# A minibinder against a Rhodobacterales glycosyl transferase

The surface that the binder covers on this Rhodobacterales glycosyl transferase is formed by helices and their neighbouring strands and loops. Its centre is largely nonpolar, with charged side chains around the rim.

Target sequence: MPAAISVIIPVGNAARSLPGCCAALMEGLEEGLLRELLVADMGSEDDSLRIADAMGGEAVRGPQALGDAVAQAKGQWLLLLRPETRLARGWTVPVADHLSAGQRPAHFRIVHDAPGLGVRLSASLTNLRSGLTGRAVPLQGLLAPRRVVEKAGVPGGRDPMAGLFRRVTGVGSLPAEIRVTG

The binder has 67 residues, arranged as an N-terminal loop and two helices.

Starting sequence: MLWRENPSSIPLYYADLIAIYASLLEKRLGEVKTPEGAERAVEEYKEQMADAYKSFERALEKVRRLR

Predicted complex (target, then binder):
Amino acid sequence: MPAAISVIIPVGNAARSLPGCCAALMEGLEEGLLRELLVADMGSEDDSLRIADAMGGEAVRGPQALGDAVAQAKGQWLLLLRPETRLARGWTVPVADHLSAGQRPAHFRIVHDAPGLGVRLSASLTNLRSGLTGRAVPLQGLLAPRRVVEKAGVPGGRDPMAGLFRRVTGVGSLPAEIRVTG
Amino acid sequence: MLWRENPSSIPLYYADLIAIYASLLEKRLGEVKTPEGAERAVEEYKEQMADAYKSFERALEKVRRLR
Repeated sequence: MPAAISVIIPVGNAARSLPGCCAALMEGLEEGLLRELLVADMGSEDDSLRIADAMGGEAVRGPQALGDAVAQAKGQWLLLLRPETRLARGWTVPVADHLSAGQRPAHFRIVHDAPGLGVRLSASLTNLRSGLTGRAVPLQGLLAPRRVVEKAGVPGGRDPMAGLFRRVTGVGSLPAEIRVTG
Repeated sequence: MLWRENPSSIPLYYADLIAIYASLLEKRLGEVKTPEGAERAVEEYKEQMADAYKSFERALEKVRRLR
């Protein structure tokens, strides 16, 4: 079976966090889930694009970079991630199960490095709130059928990822963690 | 470029990750003004490079079993 998932990461001066984000994705490449990496450049002046290239990704540039990346993606599923996040090891199992179970978009569960009690409660409330609204926020990540994202449409403006996430409904929760690293 | 064009490329991506961290450390060391700042920079990237190296070894062992 060909790899089903195109990874899309919008970046803007993300050189410090992008290597960790990509390192976590290597598990998905090893398990045959990931087809390609598209890096939607929102105007980087640091090493972000050199890092993306070294990790086998393709840069998509321009004022509509995120929308253009969605349009170029070849996978039947899209995995949209913030560069300051890192999927926790073992994430490929619940993702693979999800791909075989249906066509529902889903988000990961936010955790923070070295969390205090207040931060853990806030992360739990964010995840609970997504269950009530059926929408994810960008730090949760989004695994969605490509056609769902295409129908929702990537909005223009300053934060097209947040705008897109507000448009995608019916989003479930994966039993997999995503770490906010900075 | 498609990630699946050559499955034997996975160890190379981990090697690239090690090189990336080394390059970022070199850049950071060029910016620091004190030995204490240099020591902190080394410690920050040392752990990331060690983790990448473990992953590189694991990935390379898988490729060797296929050949």

All structures and binding outcomes described here are computed predictions, not measurements.

Initially, binder W3 lies among target L25, M26, L29, L34 and L37. Along binder helix 1, I10, Y13 and Y14 cover the patch around target M26, L29 and E30, while binder L17, I20 and Y21 surround target P19. Each mutant is compared with its parent, the best design so far, and all substitutions are in the binder.

## The rim and the surface around target P19

M1R/K27E/E47R/Q48D comes out ahead in the prediction and becomes the parent. Binder R1 forms a salt bridge with target D53, and binder D48 another with target R86. Position 27 gives up its bridge to target D47, and position 47 still has no lasting contact. The new charge pairs plausibly outweigh the losses, although no substitution can be credited individually.

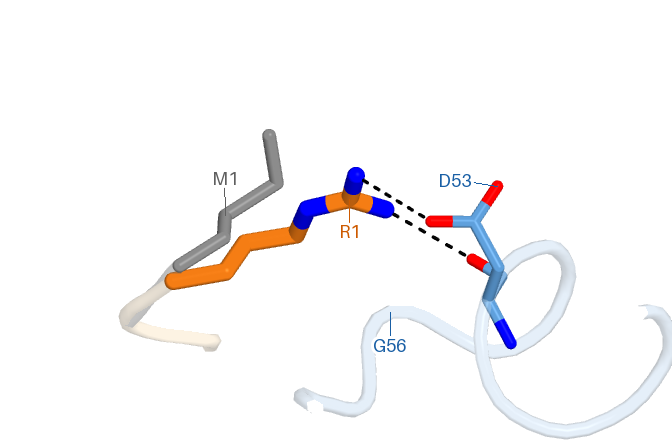
M1R beside target D53 and G56, with the old side chain in gray, the new one in orange and target residues in blue. Each close-up shows one of several predicted models, with close polar atoms joined by dashes; some don't hold up in repeat predictions, and the text doesn't count them.

R1Y/L2P/S55N/R58P leaves predicted affinity essentially unchanged, so the parent stays. The salt bridges from binder R1 to target D53 and from binder R58 to target E30 disappear, as does a backbone hydrogen bond to target R35. A new hydrogen bond from binder N55 to target R89, and relief of repulsion between that arginine and binder R58, may compensate.

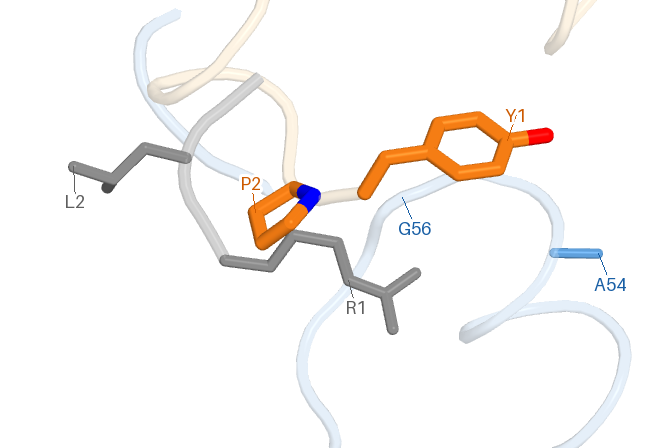
R1Y/L2P near target A54 and G56, with the parent superimposed on the mutant's pose.

By the model, L17V/L24V/E31D/D48P is far less likely to bind. In the parent, binder L17 rests against target P19, A23 and M55, binder L24 also meets that proline, and binder E31 and D48 pair with target R16 and R86, respectively. The mutant cannot be placed reliably, so shortened side chains and a proline within helix 2 are only possible causes.

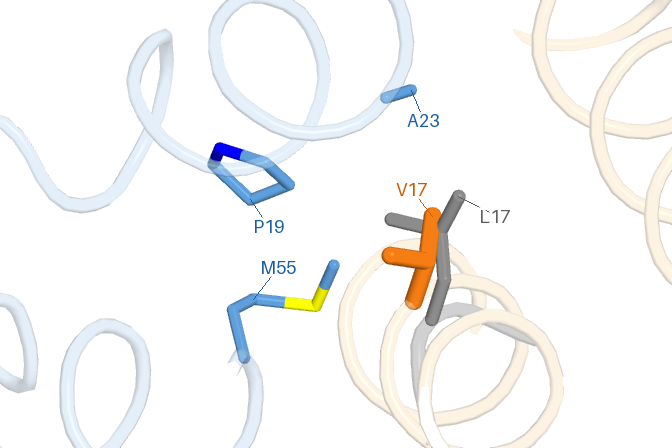
L17V superimposed on the parent's pose, with target P19, A23 and M55.

R1Q/R4K/Y21F/K62E is expected to reduce affinity sharply. Binder Q1 loses the salt bridge to target D53. The backbone hydrogen bond with target R35 passes from binder W3 to K4, whose positive charge now sits near that arginine. This rearranged loop may be costly, but its effect cannot be separated from those of binder F21, which additionally reaches target A23, and binder E62, which has no stable partner.

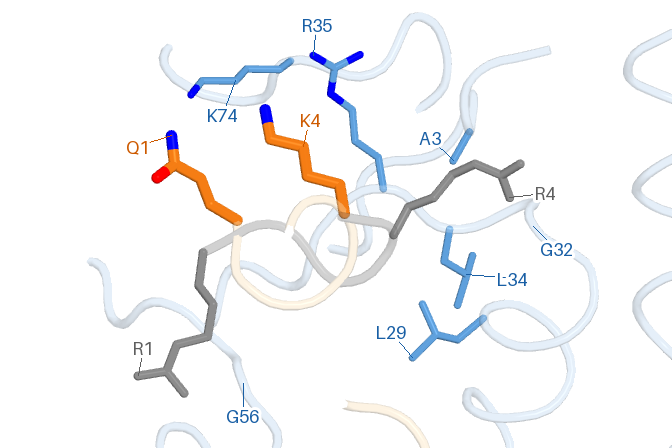
R4K and R1Q among target residues including A3, R35, G56 and K74.

I20A/S23L/R28E/E31T falls far behind in the prediction. Binder I20 fits against target P19, I51 and M55, whereas alanine only grazes the first two. Binder E28 takes over the salt bridge to target R16 from position 31, and binder L23 leans on target R50. These rim contacts may be too little to replace the lost nonpolar packing.

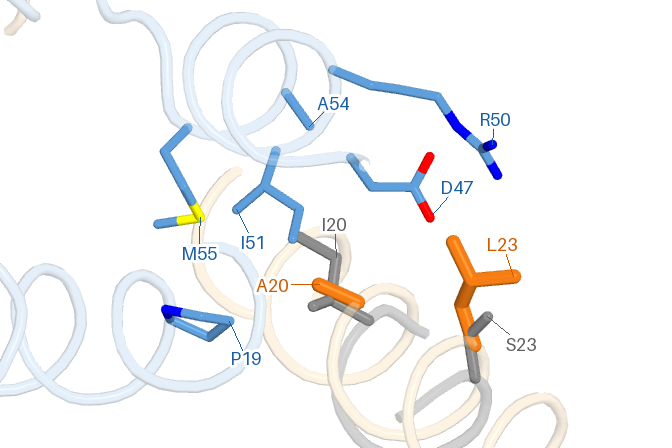
I20A/S23L with target residues including P19, R50, I51 and M55.

Y21F alone is predicted to destabilize the complex greatly. Without its hydroxyl, the ring keeps its contact with target P19 and adds target G20 and A23. The tyrosine shows no hydrogen bond to the target, so the contacts do not explain the penalty.

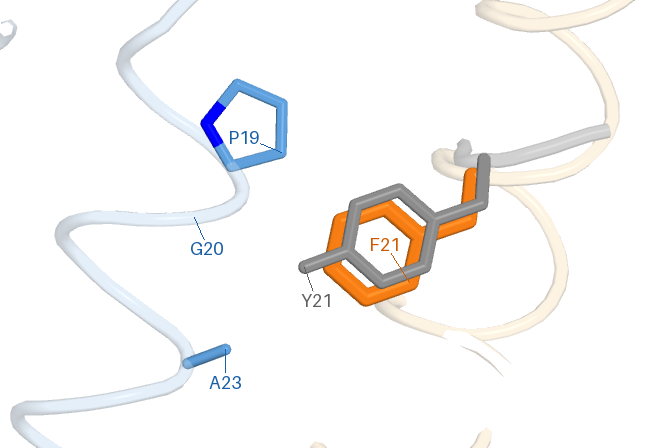
Y21F against target P19, G20 and A23.

## Helix 1 and the loop before it

I10L is less likely to bind, by the model. Like isoleucine, leucine touches target L29 and E30, but binder Y13 loses its packing against target M26, and binder Y14 against target E30. The different branching may disturb these neighbours in this parent.

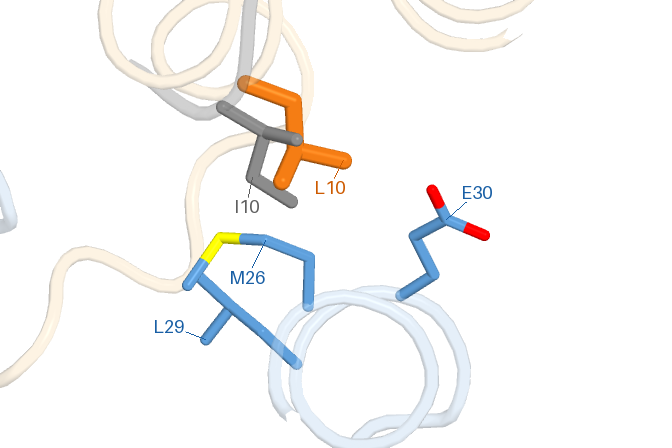
I10L beside target M26, L29 and E30.

P11A/A19S/Y21F/R28E is expected to enhance affinity and is carried forward. Binder positions 11 and 19 make no persistent target contact, and binder F21 lies over target P19 and G20. R28E removes a positive charge beside target R16, which now forms a salt bridge with binder E27. Better charge matching is a reasonable inference, though the bridge from binder R1 to target D53 lapses. Both Y21F and R28E also occur in rejected mutants, so the gain belongs to the combination.

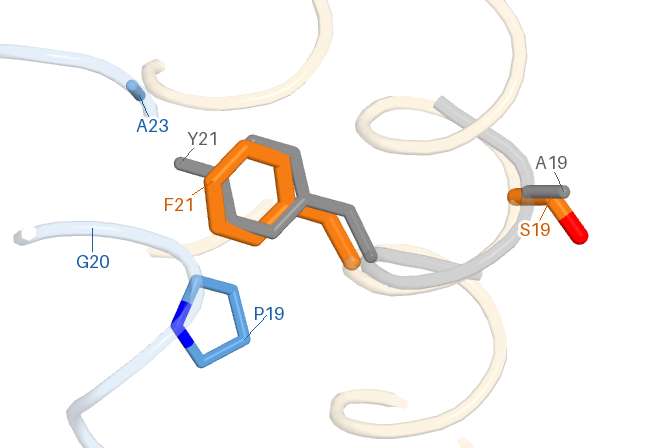
Y21F and A19S with target P19, G20 and A23.

On this new parent, I10L comes out about level in the prediction and is not kept. Leucine retains target L29 and E30 but loses target M26. Salt bridges appear from binder R1 to target D53 and from binder R58 to target E30, perhaps offsetting that loss.

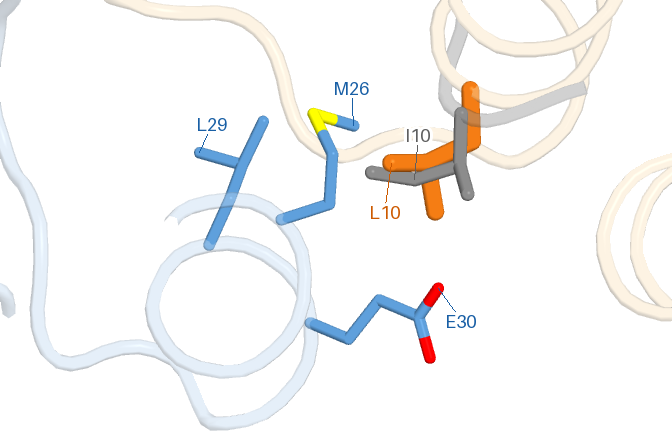
I10L at the patch formed by target M26, L29 and E30.

E5N is predicted to stabilize the complex and joins the parent. Glutamate merely rests on target L29, whereas asparagine also hydrogen-bonds to its backbone, probably because an amide can donate a hydrogen bond and a carboxylate cannot. In the same loop, binder R1 regains its bridge to target D53 and bonds to the backbone of target G57, suggesting a better seated N-terminus.

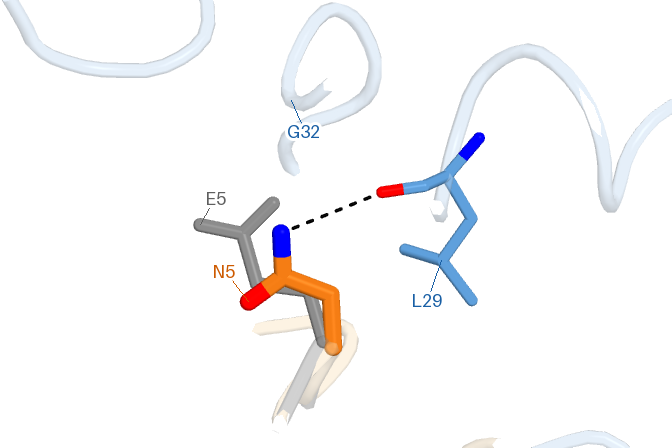
E5N next to target L29 and G32.

With binder N5 in place, I10L makes no appreciable difference to expected affinity, and isoleucine stays. Leucine again gives up target M26 while holding target L29 and E30. Across three parents, it is tolerated at best.

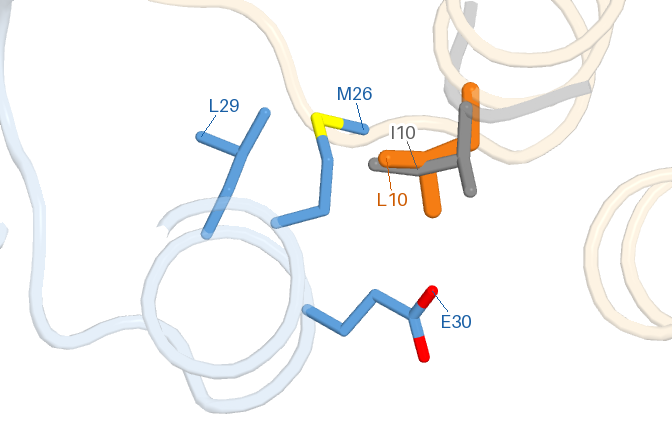
I10L facing target M26, L29 and E30.

N5S/F21N/E28R/V32A comes out behind in the prediction. Binder S5 loses the hydrogen bond to target L29, and binder N21 keeps target P19 but not G20. Binder R28 bonds to the backbone of target R16 but brings like charges together again, while position 32 stays off the interface. Binder W3 also loses target L25 and G56, so the cost may be spread over several sites.

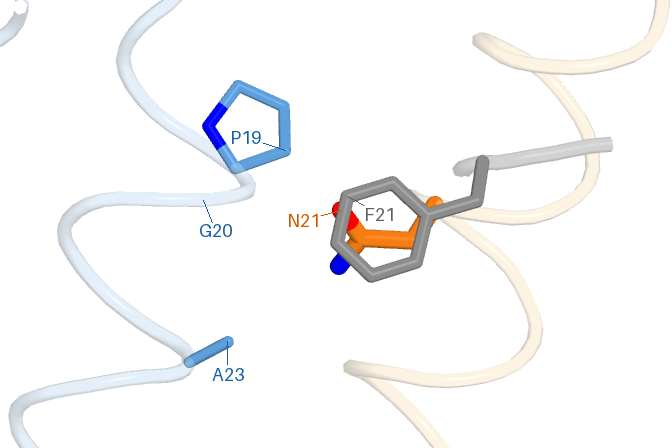
F21N with target P19, G20 and A23.

## The patch around target M26 and L29

I10Y is expected to reduce affinity severely. Tyrosine touches the same target residues as isoleucine, M26, L29 and E30, but binder N5 loses its hydrogen bond to the backbone of target L29. The bulky ring may displace the adjacent loop.

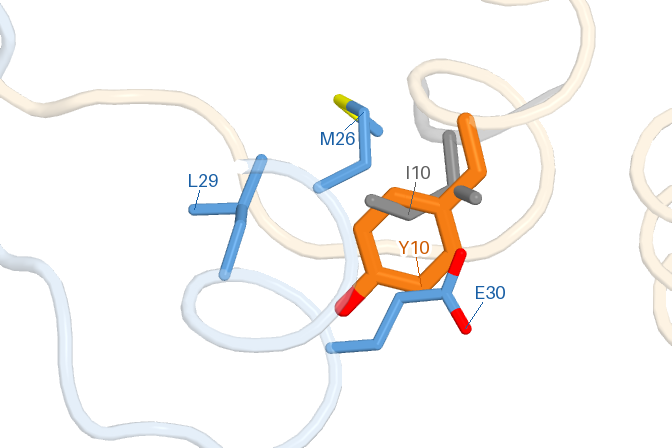
I10Y against target M26, L29 and E30.

The model finds I10G/Y13L/E28V/D48N much less likely to bind. In the parent, binder I10 and Y13 together cover target M26, L29, E30, M55 and G56, and binder D48 pairs with target R86. No dependable arrangement emerges for the mutant. Reduced packing, a flexible glycine in helix 1 and a neutralized position 48 could all contribute.

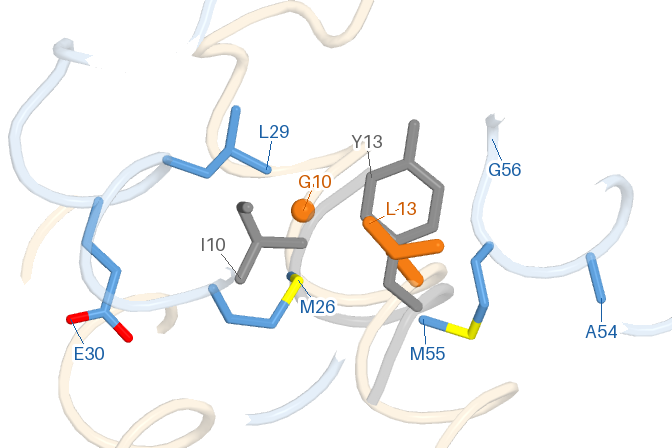
Y13L and I10G with target residues including M26, L29, E30 and M55.

R1M/N5E/I10V/I20A is predicted to destabilize the complex strongly. It removes the loop side chains that bond to target D53, G57 and L29, and shortens both interface isoleucines. Its position on the target is too uncertain for new contacts to be read, but weaker polar anchoring together with thinner packing is a plausible explanation.

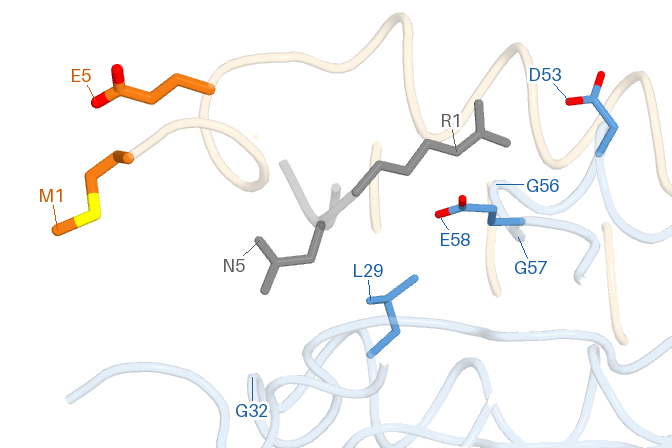
R1M/N5E superimposed on the parent's pose, near target L29, D53, G57 and E58.

## The interface as a whole

The best design is the parent established by E5N. It carries M1R/E5N/P11A/A19S/Y21F/K27E/R28E/E47R/Q48D and, by the model, is far more likely to bind than the starting design, with a confidently predicted interface.

Final sequence: RLWRNNPSSIALYYADLISIFASLLEEELGEVKTPEGAERAVEEYKRDMADAYKSFERALEKVRRLR

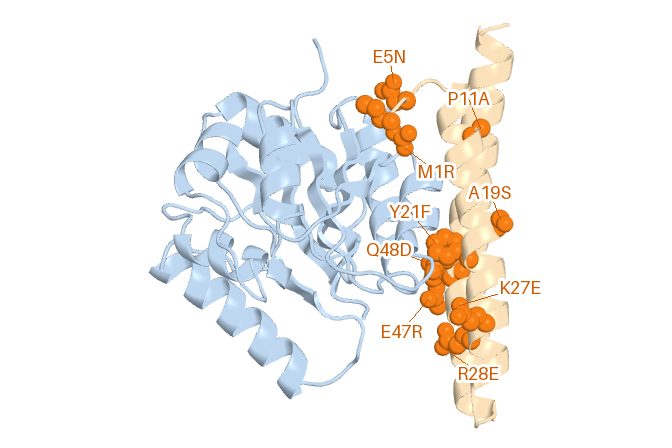
The final complex, with the target in pale blue, the binder in pale orange and side chains that differ from the start as orange spheres.

The predictions favor a nonpolar helical face supported by an anchored loop. Binder W3, Y13 and Y14 supply aromatic packing around target M26 and L29, although none is tested alone. Position 10 suits a medium-sized aliphatic residue, preferably isoleucine. Binder L17, I20 and L24 cover the area around target P19, and every mutant that shortens them, always alongside other substitutions, falls far behind. Position 21 is aromatic in every parent, but the value of phenylalanine appears to depend on the accompanying substitutions.

At the rim, the predictions favor asparagine at binder position 5, bonded to the backbone of target L29. With evidence only from combinations, they also favor complementary charges: binder R1 opposite target D53, binder D48 opposite target R86, and acidic binder residues 27, 28 and 31 near target R16. They argue against a bulky ring at position 10, smaller side chains on the nonpolar face and, more tentatively, positive charges beside the target's arginines.